Scientist: The target is a tyrosine specific protein phosphatases domain-containing protein, with this sequence: MGKLNGDHLDPTAIDISTNPLERRMRGTTAHGWIPFDVPYMTEIGENLWQGGCETGLKLPGNIKHLVSLYPWERYKTHEHLASELYVTMYDSTGQDTSQVEEIALWVAAKRRTGPVLVHCQAGLNRSALIAARALWLDGEIGTGKEIVEHLRATRSPAVLCNPAFEAEVLSWV

The starting binder is a nanobody, numbered sequentially rather than by an antibody scheme: QVQLQESGGGLVQPGGSLRLSCAASGSLSGMRMLGWYRQPPGKQREWVATISSNLVIVYADSVKGRFAISRDNAKNTVYLQMNDLKPEDTAVYYCNARIPGTSSWGQGTQVTVSS

This is the structural model for those sequences.
């Protein structure tokens, strides 16, 4: 049942969830045509969330630290957000490894004080690369291969579908 | 298991400098992330600075431009150079190492900034 505008008969007033844990993204990746059907955000480790974003979504109240890698869509934030980091990353080849490491160190440090969400547009590649590096730096998961397997098991087989991102993570021993 | 021991704390006047050291019982080469944390009086422990195995460094906003973290793998030691010290920097400073599957903390060293 859609939302009513002035109490009646607005068939365009559709009740769309603003909760990124309920709202789902469905599609097929540009890289390898891998189907996916995931919530906008997924907890992939203790105090570590990975996801995408679409303007209109409300940041869940438990998230204390936000990293946005895609500034063109924004969560509606709340007053209890302790810190935010906005750094544009592109879903392309040739990532700046220094930048990835800096963001990942920030994530690893902040998750000690509360839940961190790292998001990009779809929550499959850029956010996965950052989250993967944070897990590796923290020593939580021993190798890049194990991290790829973990992220795909917890969020989607489509995670790290960009071959450049996958190859980068797989190189960590 | 790697053991960490901090040293170099003390009493210093505002605007002064101190250098903290963290000696490790084993090689730093297996440590992916090394860092300094501090616990101010009556407050929870907070992050100060980290350095990765790739020598990339990140600082907490409150210490940027005043503190410098470094590592000497030959001596198995991590340093924190603290300049332009302020009373709010008063805390017990802890060294931390992240190793696959575990982390190690030192016992801490007291830094007091007081006129």
């Amino acid at each position: 049942m859609g939302k009513l505008n002035g109490d009646h008969l607005d068939p365009t007033a559709i009740d769309i969830s603003t909760n990124p844990l309920e709202r789902r993204m469905r599609g097929t990746t540009a890289h390898g045509w891998i189907p996916f059907d995931v919530p906008y955000m997924t907890e992939i480790g203790e105090n570590l969330w990975q996801g995408g974003c679409e303007t209109g979504l409300k940041l869940p109240g438990n998230i204390k630290h936000l990293v946005s890698l895609y500034p063109w869509e924004r969560y509606k934030t709340h007053e209890h957000l302790a810190s935010e980091l906005y750094v544009t990353m592109y879903d392309s080849t040739g990532q700046d490894t220094s930048q990835v490491e800096e963001i990942a160190l920030w994530v690893a440090a902040k998750r000690r004080t509360g839940p961190v969400l790292v998001h990009c547009q779809a929550g499959l590649n850029r956010s996965a690369l950052i989250a993967a590096r944070a897990l590796w730096l923290d020593g939580e998961i021993g190798t890049g291969k194990e991290i790829v397997e973990h992220l795909r098991a917890t969020r989607s087989p489509a995670v790290l579908c960009n071959p450049a991102f996958e190859a980068e993570v797989l190189s960590w021993v | 298991q790697v053991q960490l021991q901090e040293s170099g704390g003390g009493l210093v006047q505002p605007g002064g400098s101190l250098r903290l050291s963290c000696a490790a019982s084993g090689s730093l080469s297996g440590m992916r992330m090394l860092g300094w944390y501090r616990q101010p009086p009556g407050k929870q422990r907070e992050w100060v600075a980290t350095i990765s195995s790739n020598l990339v460094i990140v600082y907490a906003d409150s210490v940027k431009g005043r503190f410098a973290i470094s590592r000497d793998n030959a001596k198995n030691t991590v340093y924190l150079q603290m300049n332009d010290l302020k009373p709010e920097d008063t805390a017990v400073y802890y060294c931390n190492a992240r190793i696959p599957g575990t982390s190690s903390w030192g016992q801490g060293t007291q830094v007091t900034v007081s006129s």

Where does it sit?

Colleague: On a mostly helical surface, where the target's Leu105, Trp136 and Leu137 offer nonpolar contacts among the charged Glu101, Glu102, Arg112 and Asp138. The nanobody reaches it with all three CDR loops and framework Trp47. Nothing here is measured in a lab: the structures are predicted, and each effect is judged from the modelled interface.

Scientist: What happens with p.Arg32Asn/p.Ser53Thr, in the binder's CDR1 and CDR2?

Colleague: Predicted affinity decreases sharply, and the mutant has no reliable placement on the target. Arg32 normally hydrogen bonds to the target backbone at Trp136 and Gly142 and lies against Trp136 and Leu137, whereas Ser53 has no stable contact. Asparagine may be too short to replace arginine, but the paired swaps leave the cause open. The starting design remains the parent.

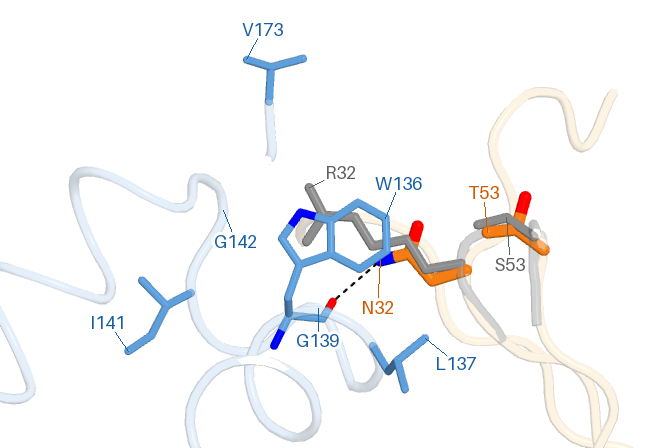
The p.Arg32Asn/p.Ser53Thr swaps near target Trp136, Leu137 and Gly142, with old side chains gray, new ones orange and target residues blue. These views use one predicted model apiece and draw its polar contacts as dashes; some don't hold up in repeat predictions, and the text doesn't count them.

Scientist: And p.Ser53Ile on its own?

Colleague: That is predicted to boost binding. Where serine had no lasting partner, isoleucine rests against the target's Trp136, probably burying some exposed aromatic surface. This mutant becomes the parent.

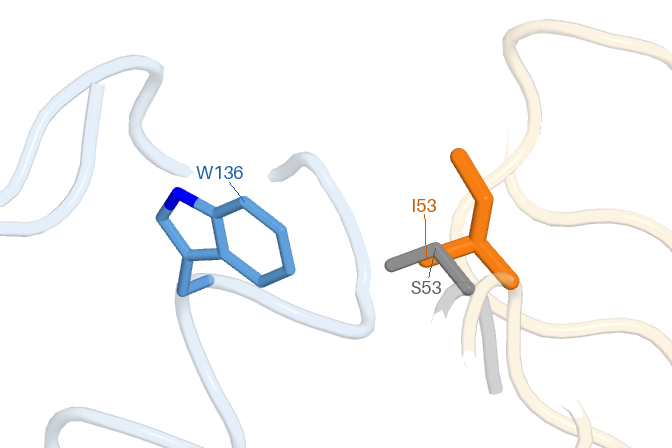
The p.Ser53Ile swap beside target Trp136.

Scientist: What about its neighbour, with p.Ser52Met?

Colleague: Predicted affinity falls steeply, and no dependable complex emerges. The binder's Ser52 hydrogen bonds to the target's Glu101 while sitting against Leu105. Methionine lacks the hydroxyl and likely needs more room.

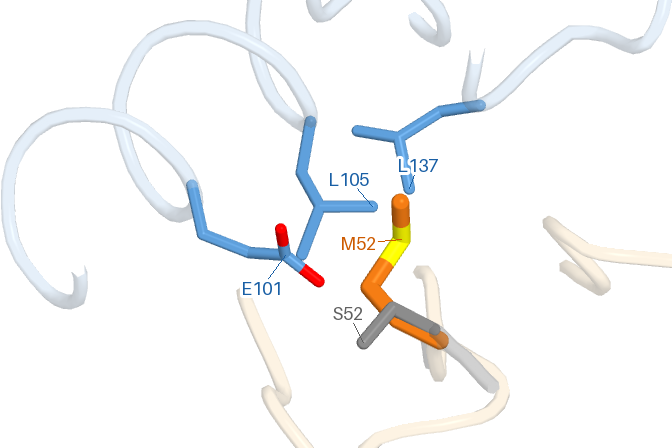
The p.Ser52Met swap, overlaid on the parent's pose, near target Glu101, Leu105 and Leu137.

Scientist: How does p.Arg32Met/p.Ser52Thr fare?

Colleague: It is predicted to diminish binding greatly, leaving the pose uncertain. Methionine cannot donate Arg32's hydrogen bonds to the target backbone. Threonine keeps a hydroxyl that could reach Glu101, but adds a methyl group. Either swap, or both, could be responsible.

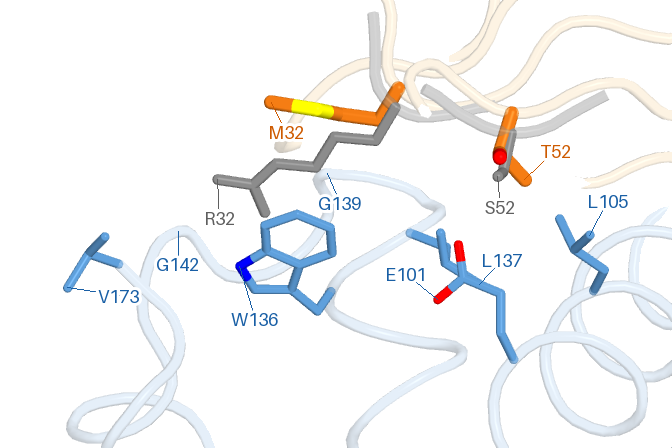
The p.Arg32Met/p.Ser52Thr swaps, overlaid on the parent's pose, near target Glu101, Leu105, Trp136 and Gly142.

Scientist: In CDR3, what does p.Asn96Arg do?

Colleague: Predicted affinity decreases. Asn96 only grazes the target's Arg112, while the new arginine presses against it. That brings positive charges together, and repulsion plausibly outweighs the added contact. The parent keeps asparagine.

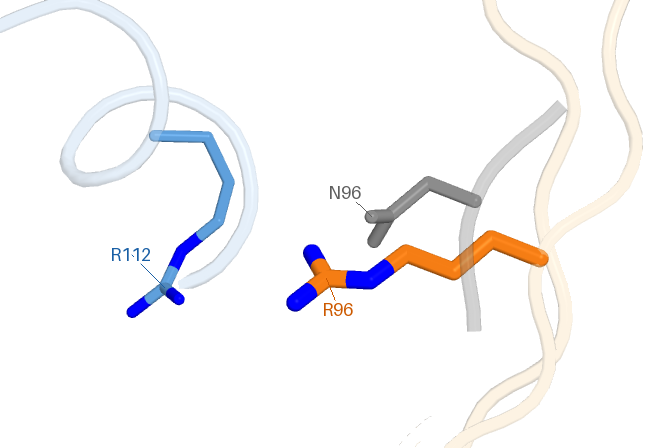
The p.Asn96Arg swap beside target Arg112.

Scientist: Back in CDR2, what about p.Ser52Tyr?

Colleague: The predicted loss of affinity is large, with no trustworthy pose. Tyrosine has a hydroxyl, but at the far end of a ring, so it probably cannot reproduce serine's short link to the target's Glu101.

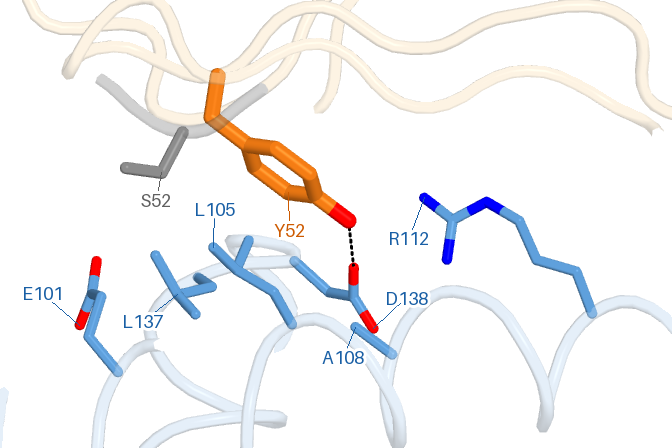
The p.Ser52Tyr swap near target Glu101, Leu105 and Leu137.

Scientist: What does p.Arg32Ala show?

Colleague: Predicted affinity drops drastically, and the nanobody cannot be placed with confidence. This time the change at 32 is isolated. Alanine can supply neither the hydrogen bonds to the target's Trp136 and Gly142 backbone nor the long stem that lies along Trp136 and Leu137, which suggests arginine is an anchor.

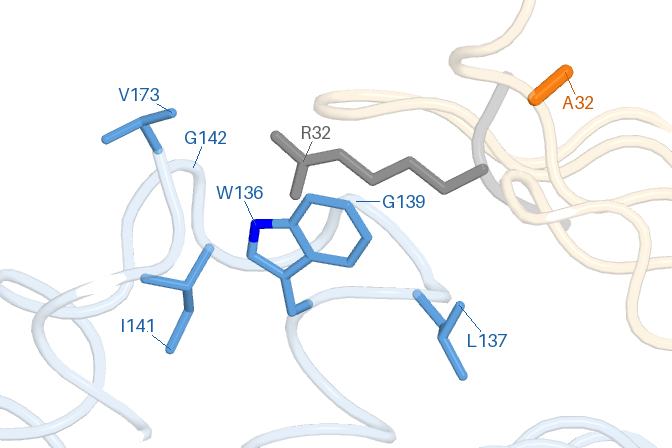
The p.Arg32Ala swap, overlaid on the parent's pose, near target Trp136, Leu137 and Gly142.

Scientist: And p.Ser52Trp?

Colleague: It is predicted to diminish binding severely, again without a credible pose. The indole ring is presumably too large for the space serine occupies beside the target's Glu101 and Leu105.

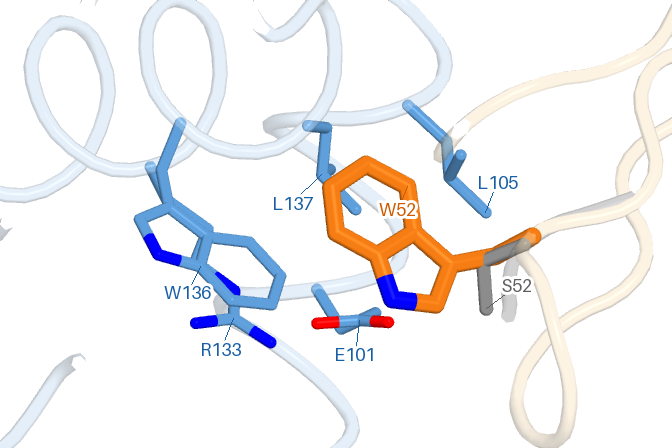
The p.Ser52Trp swap, overlaid on the parent's pose, near target Glu101, Leu105 and Trp136.

Scientist: How does p.Ile53Phe compare with the parent?

Colleague: Predicted affinity decreases. Both side chains lean on the target's Trp136, so the contacts don't explain the difference. Isoleucine's branched shape may simply fit better than a flat ring, and it stays.

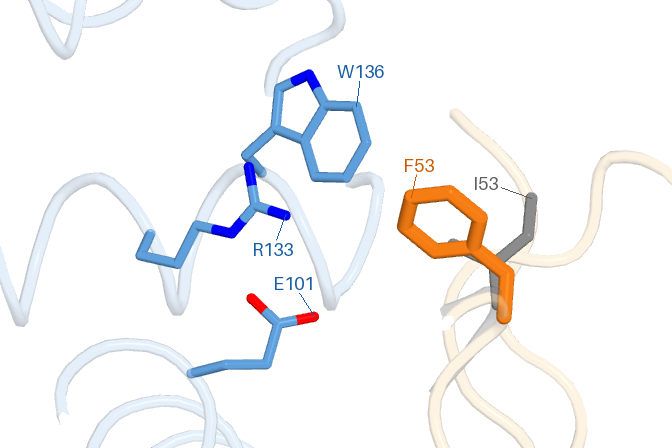
The p.Ile53Phe swap near target Glu101, Arg133 and Trp136.

Scientist: Further along CDR2, what about p.Val56Gly?

Colleague: Expect a large decrease in predicted affinity. Valine nestles against the target's Glu101, Glu102 and Leu105, whereas glycine only brushes Glu101 and Leu105. The binder's Asn54 also loses its hydrogen bond to Glu101. Framework Tyr37 gains one to the target's Arg112, apparently too little to offset the lost packing.

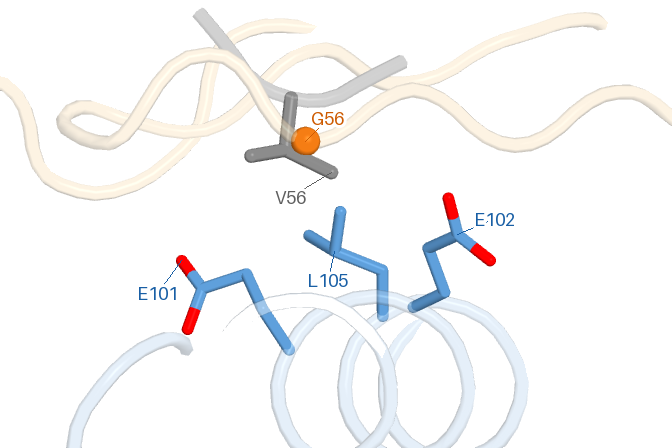
The p.Val56Gly swap near target Glu101, Glu102 and Leu105.

Scientist: And p.Val56Tyr at the same position?

Colleague: That too is predicted to diminish binding greatly. Tyrosine keeps contact with the target's glutamates and reaches Ser98, but leaves Leu105. Elsewhere, the binder's Thr50 meets Leu105 and its Gly101 makes a backbone hydrogen bond with the target's Gly139. Despite those additions, the ring seems a poor substitute for compact valine.

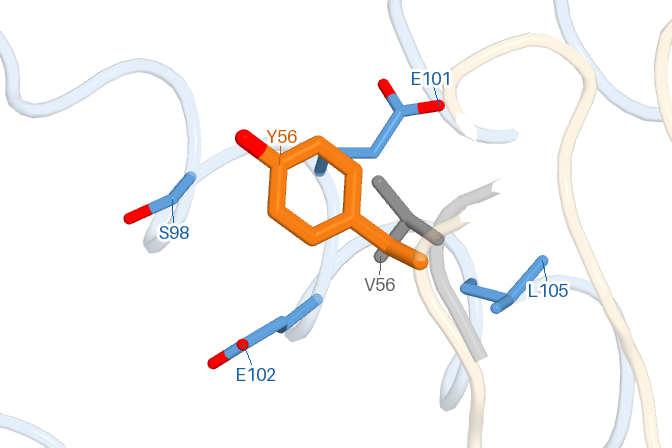
The p.Val56Tyr swap near target Ser98, Glu101, Glu102 and Leu105.

Scientist: What comes of p.Arg32Phe/p.Met33Trp in CDR1?

Colleague: Predicted affinity decreases heavily, and no convincing arrangement is found. Phenylalanine cannot make Arg32's hydrogen bonds, and tryptophan may crowd the spot where Met33 touches the target's Leu105, Ala108 and Leu137. Since Arg32 changes too, this says little about tryptophan alone.

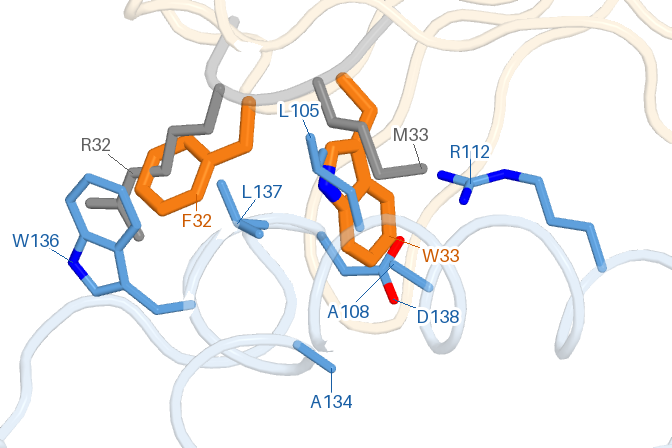
The p.Arg32Phe/p.Met33Trp swaps, overlaid on the parent's pose, near target Leu105, Ala108, Trp136 and Leu137.

Scientist: What about p.Val56Ser?

Colleague: It is predicted to diminish binding, though less than glycine or tyrosine. Serine holds on to the target's Glu101 but gives up Glu102 and Leu105. New contacts from the binder's Thr50, Asn54 and Val58, to Leu105, Glu101 and Trp106 respectively, may soften the loss. Valine stays.

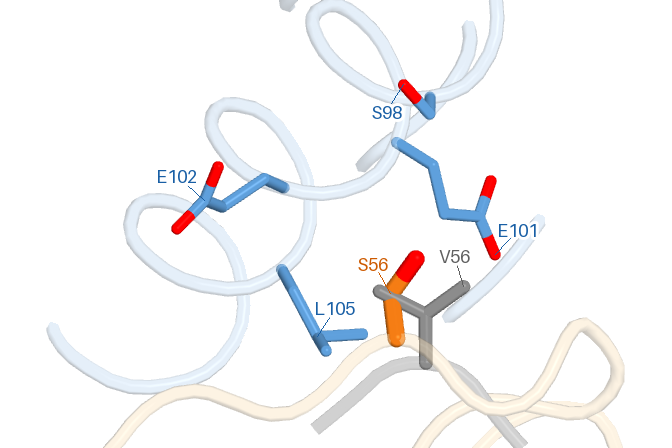
The p.Val56Ser swap near target Glu101, Glu102 and Leu105.

Scientist: And p.Ser52Phe?

Colleague: Predicted affinity plunges, with no well-defined complex. Phenylalanine has no way to hydrogen bond to the target's Glu101, and it shares the bulk of methionine, tyrosine and tryptophan. Nearby Leu105 evidently doesn't make this a place for a large hydrophobic residue.

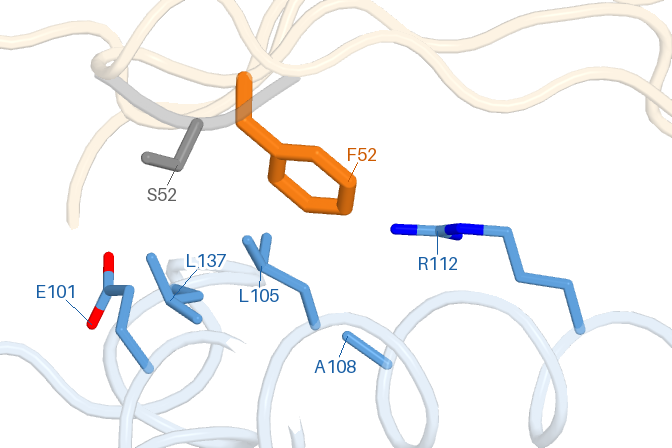
The p.Ser52Phe swap near target Glu101, Leu105 and Leu137.

Scientist: What happens with p.Ile57Pro/p.Ser103Asp, in CDR2 and CDR3?

Colleague: Predicted affinity increases. Ser103 scarcely reaches the target's Arg112, but aspartate forms a salt bridge with it. Position 57 stays peripheral, trading a glancing contact with Leu105 for one with Glu102. The binder's Tyr37 also gains a hydrogen bond to Arg112, and its Val58 meets Trp106. Charge pairing is an appealing explanation, but proline could contribute by shaping the backbone. Both swaps enter the parent.

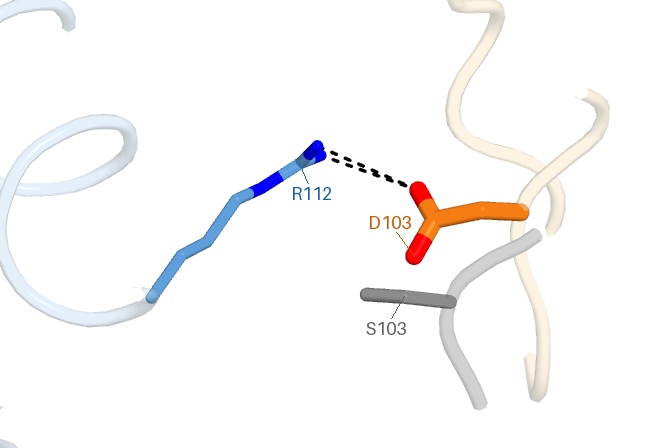
The p.Ser103Asp swap beside target Arg112.

Scientist: On that parent, what does p.Ser52Gly do?

Colleague: It is predicted to diminish binding, though less severely than the bulky swaps. Glycine only skims the target's Glu101 and Leu105, and the hydrogen bonds to Glu101 from both position 52 and the binder's Asn54 disappear. So small size seems to preserve the pose, while serine's hydroxyl likely adds grip.

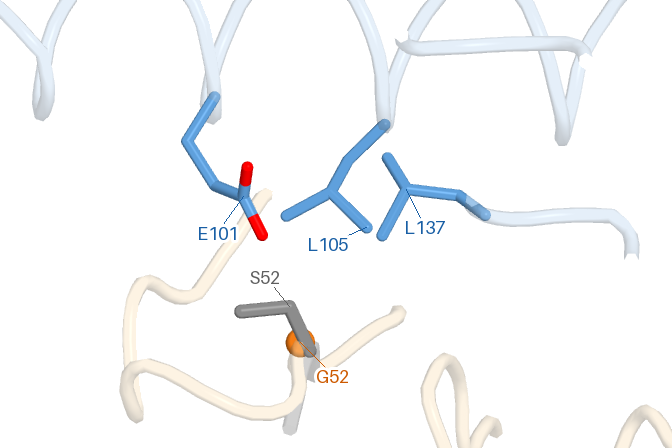
The p.Ser52Gly swap near target Glu101, Leu105 and Leu137.

Scientist: How about p.Met33Gln?

Colleague: This mutant is predicted to boost binding. Methionine lies against the target's Leu105, Ala108, Leu137 and Asp138. Glutamine gives up Leu105 and Ala108, but stays against Leu137 and hydrogen bonds to its backbone and to Asp138. Meanwhile the binder's Thr50 picks up Leu105 as Val56 lets go of it, and its Arg98 settles against Arg112 while losing a hydrogen bond to the Asp138 backbone. An amide of similar length probably suits this polar edge better. Gln33 joins the parent.

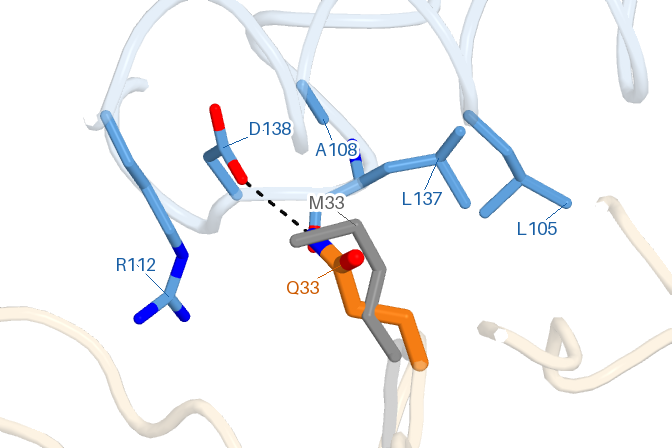
The p.Met33Gln swap near target Leu105, Ala108, Leu137 and Asp138.

Scientist: And p.Asp103Phe?

Colleague: Predicted affinity decreases sharply, and the pose becomes unreliable. Phenylalanine cannot make aspartate's salt bridge with the target's Arg112. Earlier designs dock with serine here, so the ring's bulk may matter as well as the lost charge. Aspartate stays.

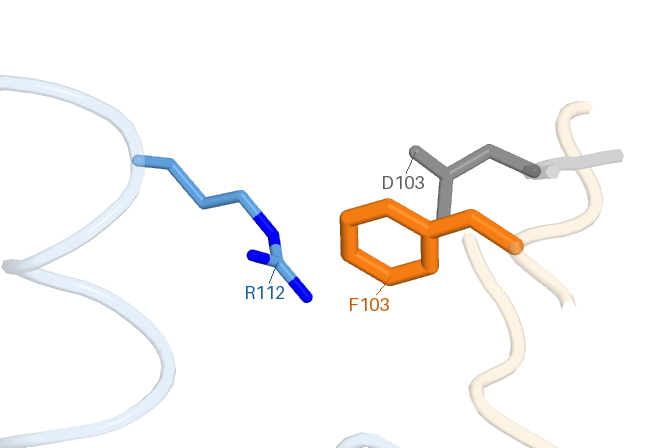
The p.Asp103Phe swap beside target Arg112.

Scientist: Which design comes out best overall?

Colleague: The one carrying p.Met33Gln/p.Ser53Ile/p.Ile57Pro/p.Ser103Asp. Its predicted affinity is far above the starting design's, and its interface is modelled with confidence. Its sequence is: QVQLQESGGGLVQPGGSLRLSCAASGSLSGMRQLGWYRQPPGKQREWVATISINLVPVYADSVKGRFAISRDNAKNTVYLQMNDLKPEDTAVYYCNARIPGTDSWGQGTQVTVSS

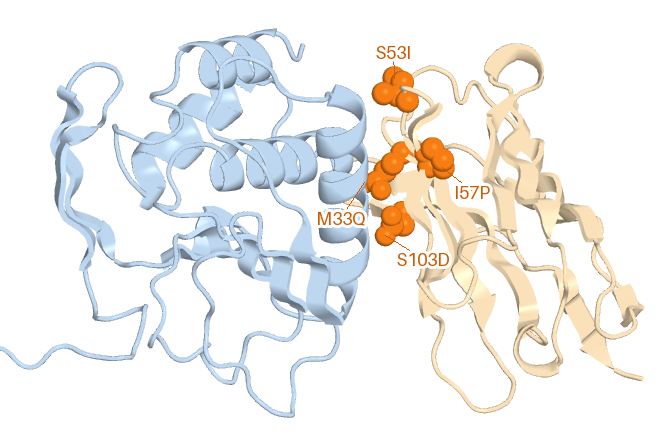
The whole final complex, with the target pale blue, the binder pale orange and side chains that differ from the start as orange spheres.

Scientist: So what does this target want from a binder?

Colleague: The predictions favor arginine at binder position 32, to reach the target backbone at Trp136 and Gly142, and glutamine at 33, to hydrogen bond with Leu137 and Asp138. Along the target helix bearing Glu101 and Leu105, they favor a small hydroxyl-bearing serine at 52 and compact valine at 56, with the binder's Asn54, Thr50, Val58 and Trp47 adding contacts. Against the target's Trp136, isoleucine at 53 does better than serine or phenylalanine.

Around the target's Arg112, they favor acidic or neutral polar partners: the binder's Asp103, Asn96 and Tyr37, although Asp103's benefit is seen only together with Pro57. The binder's Arg98 sits there too, but has a salt bridge to the target's Asp138. The predictions argue against adding positive charge at 96, replacing Arg32, putting bulk at 52, stripping the side chain from 52 or 56, and placing aromatic rings at 53, 56 or 103.